Engineer: The target is a putative proline dehydrogenase superfamily protein from Burkholderiaceae.

Target sequence: MNNEIKTLAAAALKGFAANPQYSQRFRQGTALREWLQVPASRYIVAGDAGTAVDRMRLLAGKGYEVGLEYVGENVTDRDEVRRIEAQYLQLIDLLPHGGLGRRTELNFDLSNVGLLIAPDLACEVTGRIVAAADEKGAFVTLSMERFPMVDDILSVFHRLAASHANIGITLQAYLHRTPDDLDAVLRTGRKIRLVKGVYDEIPERALPRSPALDDRYAELARRMTDAGIDRSFATQDPALIERLMRDGLLADRAEIEMLHGVQPTRLRDLRRDGVKCRVYGTFGDNWYLHFLHRLAEAPETVLQALADIHDPSRIVFGGEY

Starting minibinder: MSEEDEDKIYEMLAEILEAAPDMDDESLIESFKLWLELYEAADRGDEEAVEEALERLRRIIRR

A model of the two together, with the target as the first chain:
């Protein structure tokens, strides 16, 4: 089948997603936004924090670990940082004391809480969110971002891990530096989310999608398992999941984590097989980029989106879990 | 559907998306609806309908 043509379609979707004129149109409430809101709701937990908490409680009741990220834009001004902080504090306030019956995860990019303004600002804002989350039995896992930000993200993580137990970090298997960075992160004893990596990094910095990347992922997973830390293997790749299972790496404090709406039936099958499973949810009104990136990862899902528009009853929250 | 028709379908999707910033919402929505017609024609093997849908899409995109 034609991987070259699907790659072209995926690149076009990413280009469309990256167009600032379209981001601006989506914020202004266009006819296109209204039309696409139906299929977008497959991948977005809710527009607001209250509904997001209620829906994640439903998934927790089915036996899933749950997590939420507020969908945001790249942030370069302090007023927007304060608004994002307020979104997380409001979300945390809505969590019941004792949680959702499962340990709730909060996720964000440090660039959305001021990293690009000043690392000290990101550290202060994140520290307040982490402290508030701790009072509700929740924890924060920081995303890893593009290569130039890796040092600053790790620095903020290590500073916060020195003072807080309920913070974790994402590492990207494809970066050549990650095996070395893992040494220091493992010494903190904190949770690690392991992803392959999704940015277009040059080969001097990162492995391509390849058997070599899968080998590195599995070796990093083994090192995390041997260290006995809480760990999430965030991947939808069935061959990699099967490998992790065969290698005995999905036991104890390990979990498989998937984005909400992408492969819920596969995650359900894993849960029924006794694998600990986490749903990574997103919420908020600015869902545009998240949705288009979902389509770009599998351009054939454009047909699913058009079917969803034609028959909105195809989307029932939690129905496939 | 044939491999050739599948290639035409995804090539046209990329063309719609590349043209999208210059289209108003109604034209872009129409383009996606025509793209579905293209897919359905290809799925049933109706090559005349495939070419007709492609021609209609190219007309919208090039305007």
């Amino acid at each position: 089948m034609n991987n070259e043509i699907k790659t072209l379609a995926a690149a076009a979707l990413k280009g469309f997603a990256a167009n600032p004129q379209y981001s601006q149109r989506f914020r202004q409430g266009t006819a296109l936004r209204e039309w696409l809101q139906v299929p977008a709701s497959r991948y977005i937990v809710a527009g607001d924090a209250g509904t997001a908490v209620d829906r994640m409680r439903l998934l927790a009741g089915k036996g899933y670990e749950v997590g939420l990220e507020y969908v945001g834009e790249n942030v370069t001004d302090r007023d927007e940082v304060r608004r994002i902080e307020a979104q997380y504090l409001q979300l945390i306030d809505l969590l019941p004391h004792g949680g959702l019956g499962r340990r709730t995860e909060l996720n964000f990019d440090l660039s959305n809480v001021g990293l690009l303004i000043a690392p000290d600002l990101a550290c202060e804002v994140t520290g307040r969110i982490v402290a508030a989350a701790d009072e509700k039995g929740a924890f924060v896992t920081l995303s890893m971002e593009r290569f130039p930000m890796v040092d600053d993200i790790l620095s903020v993580f290590h500073r916060l891990a020195a003072s807080h137990a309920n913070i974790g970090i994402t590492l990207q298997a494809y970066l050549h530096r990650t095996p070395d960075d893992l040494d220091a992160v493992l010494r903190t004893g904190r949770k690690i989310r392991l992803v392959k990596g999704v940015y277009d990094e040059i080969p001097e910095r990162a492995l391509p999608r390849s058997p070599a990347l899968d080998d590195r992922y599995a070796e990093l997973a083994r090192r995390m398992t041997d260290a006995g830390i809480d760990r999430s293997f965030a991947t939808q790749d069935p061959a990699l999941i099967e490998r992790l299972m065969r290698d005995g790496l999905l036991a104890d404090r390990a979990e498989i984590e998937m984005l909400h709406g992408v492969q819920p039936t596969r995650l359900r099958d894993l849960r029924r097989d006794g694998v600990k499973c986490r749903v990574y949810g997103t919420f908020g009104d600015n869902w545009y980029l998240h949705f288009l990136h979902r389509l770009a990862e599998a351009p054939e899902t454009v047909l699913q989106a058009l079917a969803d528009i034609h028959d909105p009853s195809r989307i029932v929250f939690g129905g496939e879990y | 559907m044939s491999e050739e028709d599948e290639d035409k379908i995804y090539e046209m999707l990329a063309e719609i998306l590349e043209a999208a910033p210059d289209m108003d919402d109604e034209s872009l929505i129409e383009s996606f609806k025509l793209w579905l017609e293209l897919y359905e024609a290809a799925d049933r093997g109706d090559e005349e309908a495939v070419e007709e849908a492609l021609e209609r899409l190219r007309r919208i995109i090039r305007r």

Analyst: All the structures and binding outcomes here are computed predictions, not laboratory measurements.

Engineer: The first candidate is D25E, in the binder's second helix. Asp25 forms a salt bridge with target Arg25, hydrogen-bonds to target Thr30 and the backbone of Ala31 and Leu32, and rests against that leucine. Does D25E make the binder bind better?

Analyst: No, it is predicted to bind far worse than the starting design. No reliable bound arrangement emerges, so the new contacts are unknown. Glutamate keeps the charge but is one carbon longer, which probably pushes the carboxylate out of a closely spaced set of hydrogen bonds.

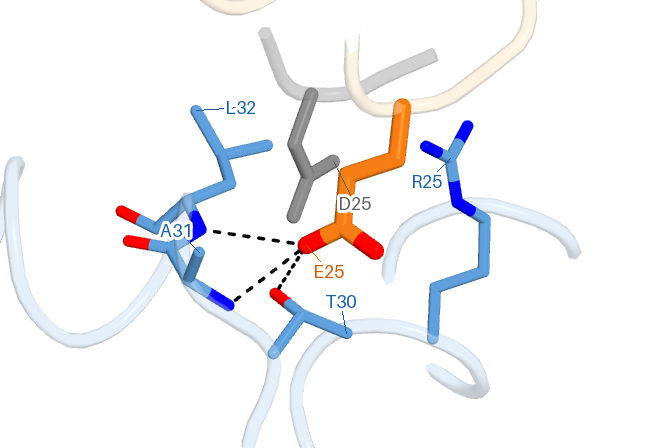
D25E near target Arg25, Thr30, Ala31 and Leu32, with the old side chain gray, the new one orange and target residues blue. Here and below, any dashes link polar atoms that lie close in one sampled model; the discussion ignores those that don't recur across predictions.

Engineer: In the binder's first helix, Tyr10 lies against target Ile5, Lys6, Ala9, Pro299 and Glu300. Tell me plainly whether Y10F helps or harms binding.

Analyst: It harms predicted binding severely compared with the starting design, and the binder cannot be placed with confidence. Only a hydroxyl is removed. It may help seat the ring in this particular sequence, but it has no modelled hydrogen bond to the target, so the contacts don't explain so large a loss.

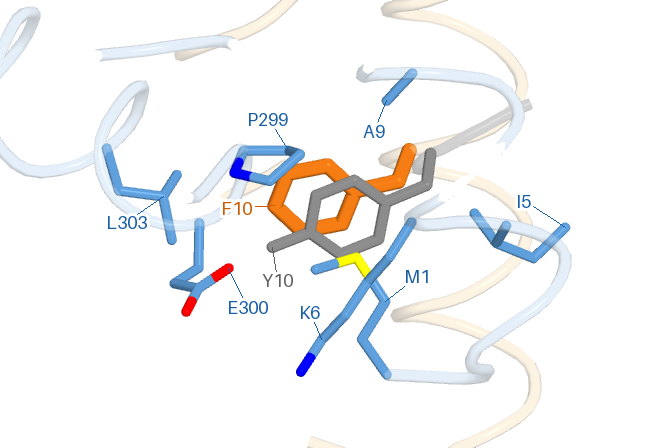
Y10F with nearby target residues, including Ile5, Lys6, Ala9, Pro299 and Glu300.

Engineer: Binder Leu17, in the first helix, touches target Ala12, Leu13 and Phe16. Binder Ile29, in the second, touches target Ala31, Leu32 and Trp35. How would you describe the impact of L17W and I29F together?

Analyst: Strongly negative, by prediction, so the starting design stays. There is no trustworthy complex to inspect. Both mutations put bulky rings where aliphatic side chains already fit, so crowding is plausible, but neither can be blamed individually.

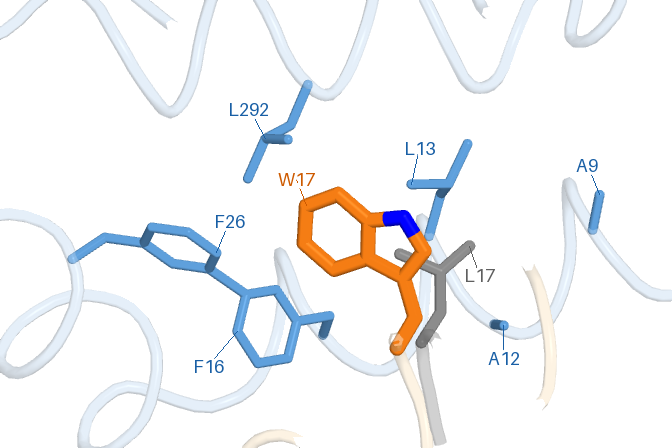
L17W among target Ala9, Ala12, Leu13, Phe16, Phe26 and Leu292.

Engineer: Ile61, in the binder's third helix, has no lasting contact with the target. Would binding be better or worse after I61L?

Analyst: Neither, it is expected to be similar, and the mutation is not kept. Leucine also stays off the target, and exchanging similar hydrophobic residues there probably changes little.

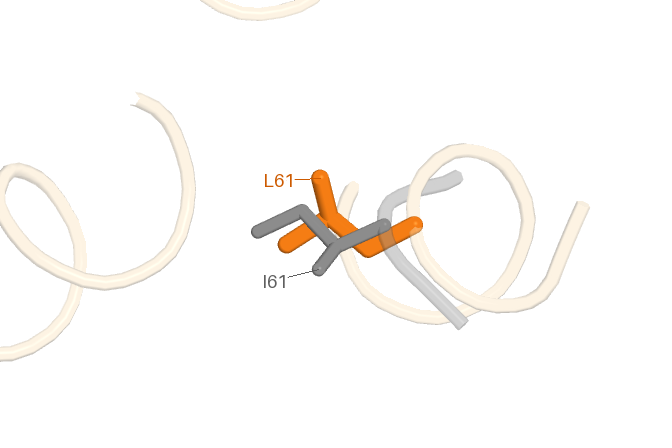
I61L, with no target residue close enough to draw.

Engineer: Back to binder Asp25, with its salt bridge to target Arg25 and hydrogen bonds around target Thr30. Might the D25R candidate be expected to bind more poorly?

Analyst: Yes, far poorer binding is expected than for the starting design, and no convincing placement is found. Arginine would bring a positive charge up to the target's own arginine and cannot accept hydrogen bonds as aspartate does. Together with D25E, this suggests the site needs both negative charge and short reach.

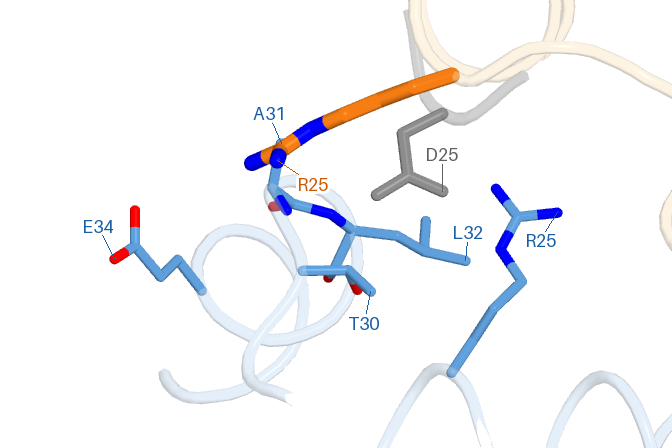
D25R laid onto the earlier design's pose, beside target Arg25, Thr30, Ala31, Leu32 and Glu34.

Engineer: Lys33, in the binder's second helix, leans on target Trp35. Does K33E improve binding?

Analyst: Yes, predicted binding goes up greatly. Glu33 keeps the contact with target Trp35 and adds a hydrogen bond to target His310. A carboxylate can accept a bond from histidine, and it probably suits this spot better than a positive amine. This becomes the best design so far, and K33E carries forward.

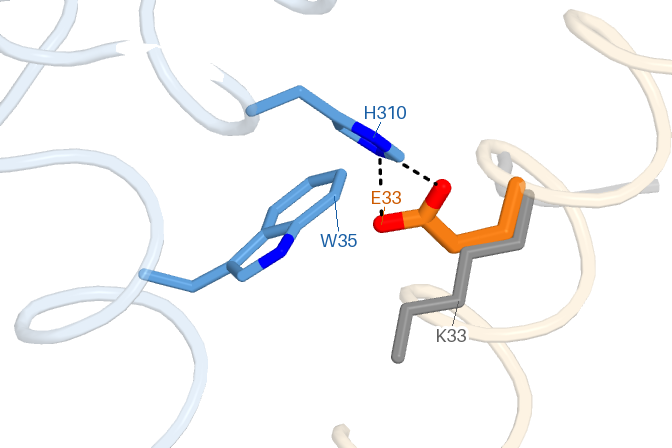
K33E beside target Trp35 and His310.

Engineer: Further along that helix, binder Tyr39 sits against target Leu303. Does Y39K help or harm?

Analyst: It harms computed binding relative to the K33E design, so tyrosine stays. Lys39 still reaches target Leu303, but binder Tyr10 loses touch with target Pro299. A flexible, charged chain likely covers leucine less well than a ring does.

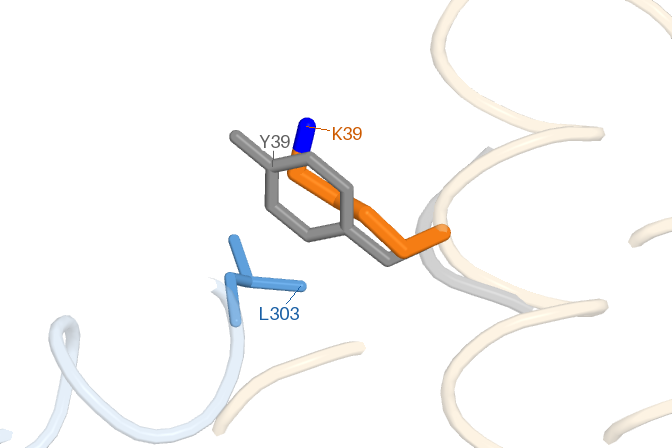
Y39K next to target Leu303.

Engineer: In the best design so far, binder Tyr10 touches target Met1, Ile5, Lys6, Pro299 and Glu300. What impact does Y10D have?

Analyst: A very negative one is predicted, and it is dropped. Asp10 retains only target Met1 and Ile5. Elsewhere, binder Glu11, Leu17 and Ala20 lose target Ile5, Phe16 and Tyr22 respectively, while binder Leu17 gains target Ala9 and binder Phe32 gains target Val302. Aspartate seems too small to span the site, and target Glu300 may repel it.

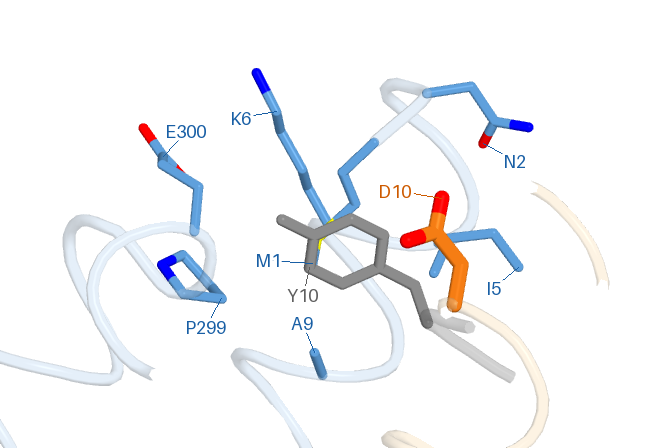
Y10D with surrounding target residues, including Met1, Ile5, Lys6, Pro299 and Glu300.

Engineer: The next candidate combines Y10F, at that same site, with L36Y in the second helix, where binder Leu36 touches target Leu306. Would it bind better or worse?

Analyst: Better than the K33E design, according to the prediction. Phe10 meets target Met1, Glu300 and Leu303, while Tyr36 spreads across target Leu303, Leu306, Ala307 and His310. Hydrogen bonds also appear from binder Asp7 to target Asn2 and from binder Glu33 to target Trp35.

The broader coverage by Tyr36 is a tempting explanation, since Y10F alone fares badly. But that candidate lacks K33E, and L36Y is not seen alone, so the credit belongs to the pair. Both join K33E in the best design so far.

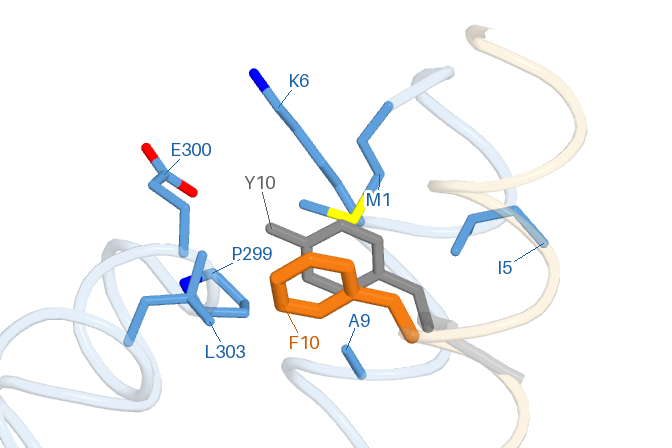
Y10F amid target residues including Met1, Ile5, Pro299, Glu300 and Leu303.

Engineer: Binder Tyr39 still rests on target Leu303. Might Y39H be expected to weaken binding?

Analyst: No, predicted binding is similar, and the design keeps tyrosine. His39 holds the contact with target Leu303, although binder Tyr36 loses its own. A smaller polar ring appears to be an adequate substitute.

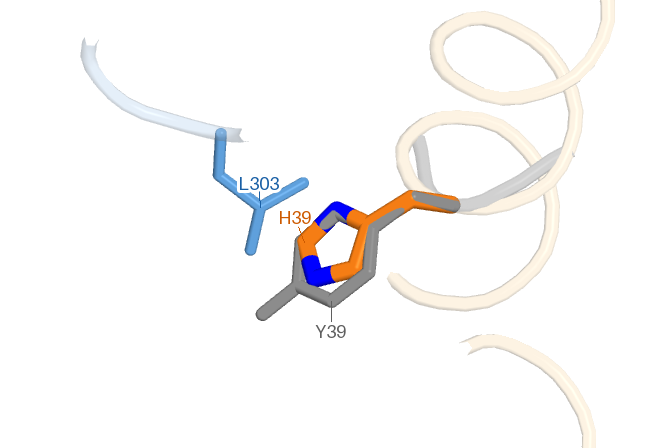
Y39H next to target Leu303.

Engineer: Leu57, in the binder's third helix, makes no consistent target contact. Does L57I make it bind better?

Analyst: No, it is modelled to bind worse than the best design so far and is left out. Ile57 doesn't engage the target either. Yet binder Asp7 loses a hydrogen bond to target Asn2, binder Ala14 leaves target Leu8, and binder Phe10 trades target Leu303 for Pro299. Isoleucine branches close to the backbone and might disturb how the binder's helices fit together, though that link is a guess.

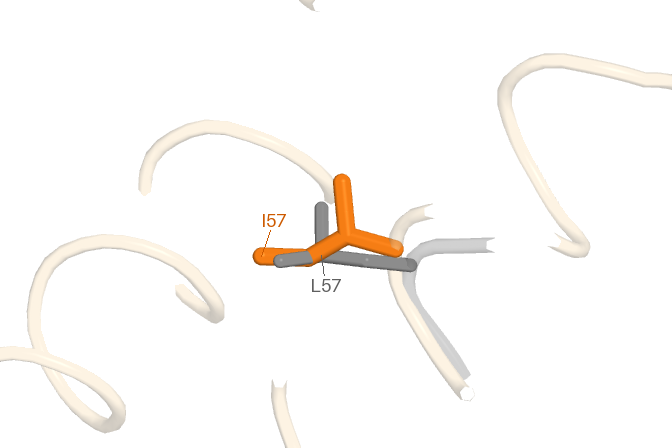
L57I, with no target residue near enough to show.

Engineer: Binder Arg62, in the same helix, also lacks a stable target contact. Tell me plainly whether R62G helps or harms.

Analyst: Neither, really, in the prediction, so it is not adopted. Gly62 stays clear of the target too. Glycine tends to loosen helices, but that probably costs little so near the chain's end.

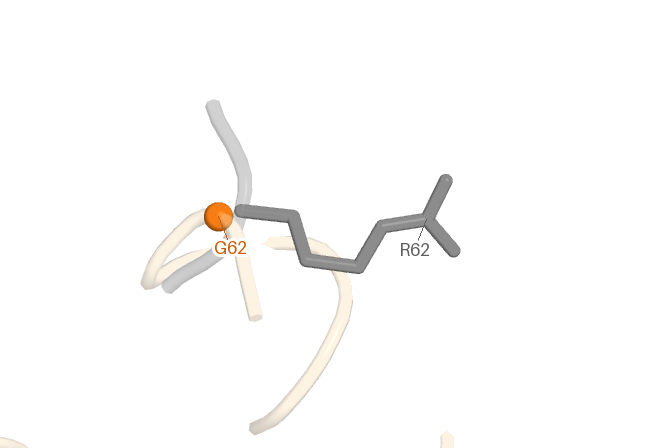
R62G, with no target residue within drawing distance.

Engineer: Binder Leu17 nestles against target Ala12, Leu13 and Phe16. How would you describe the impact of L17F?

Analyst: Negative, the prediction says, so leucine stays. Phe17 keeps those partners and adds target Val302, and binder Ala14 gains target Ala9. However, binder Asp7 loses a hydrogen bond to target Asn2, and binder Phe10 loses target Leu303. The larger ring may nudge the first helix out of position, which would also fit the candidate containing L17W.

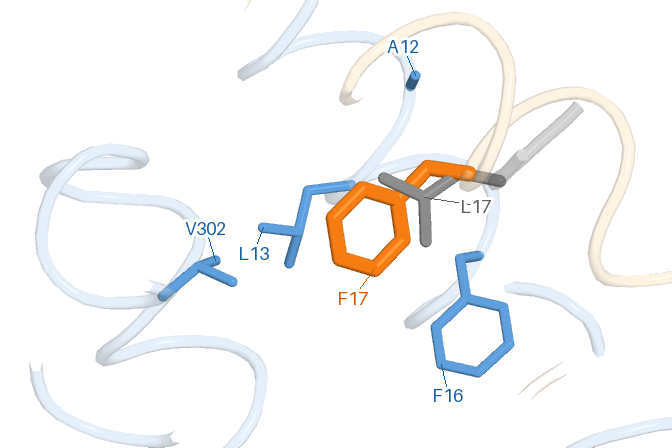
L17F among target Ala12, Leu13, Phe16 and Val302.

Engineer: Take binder Tyr39 again, against target Leu303. Would binding be better or worse after Y39F?

Analyst: Worse than the best design so far, as computed, so it is not kept. Phe39 still touches target Leu303, but binder Phe10 and Tyr36 both lose that residue. Phe10 picks up target Pro299, and binder Asp7 loses a hydrogen bond to target Asn2. With histidine tolerated and lysine not, the position seems to prefer a ring bearing a polar group, although no target hydrogen bond at position 39 accounts for that.

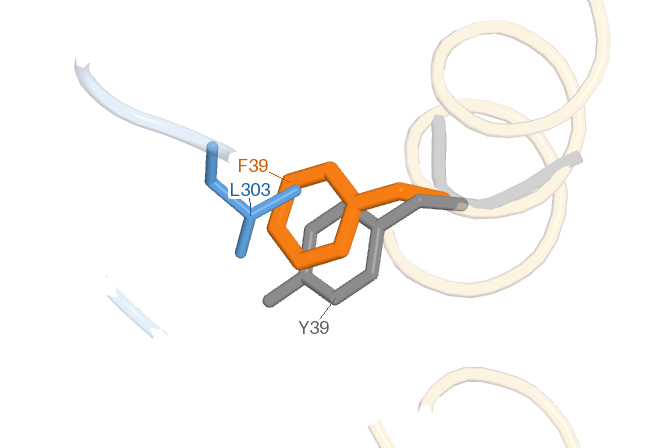
Y39F next to target Leu303.

Engineer: Which design comes out best overall?

Analyst: The one carrying Y10F, K33E and L36Y. It is predicted to bind far better than the starting design, with a confidently modelled interface.

Final sequence: MSEEDEDKIFEMLAEILEAAPDMDDESLIESFELWYELYEAADRGDEEAVEEALERLRRIIRR

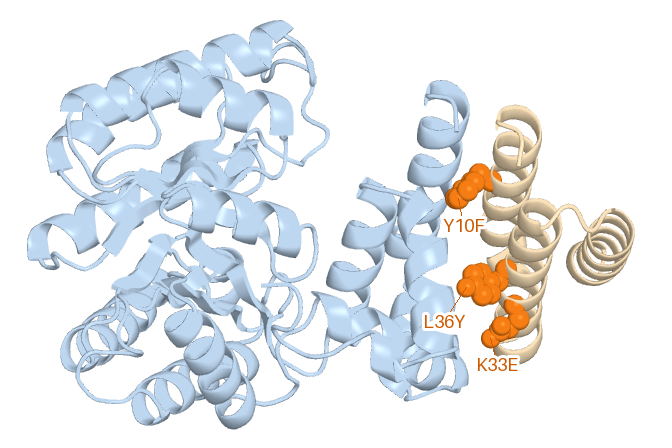
The whole final complex, with the target pale blue, the binder pale orange and the side chains from Y10F, K33E and L36Y as orange spheres.

Engineer: So what does this target want from a binder?

Analyst: The predictions favor a hydrophobic face across the binder's first two helices, held by well-placed acidic residues. Binder position 25 suits a short aspartate, meeting target Arg25, Thr30 and the Leu32 backbone. Glutamate at binder position 33, beside target Trp35 and His310, gives the clearest single gain.

At binder position 17, leucine is preferred against target Ala12, Leu13 and Phe16. Binder position 10 favors an aromatic ring, with phenylalanine succeeding only alongside Glu33 and Tyr36. That tyrosine covers the target helix from Leu303 to His310, and tyrosine or histidine suits binder position 39 beside target Leu303. Binder Leu28, Ile29, Phe32 and Trp35 supply further modelled packing, though no candidate isolates their contributions.

The predictions argue against a longer or positive side chain at binder position 25, a small acid at 10, bulky rings at 17, and lysine or phenylalanine at 39. The mutations at 61 and 62 appear harmless, but L57I warns that a residue need not touch the target to lower predicted binding.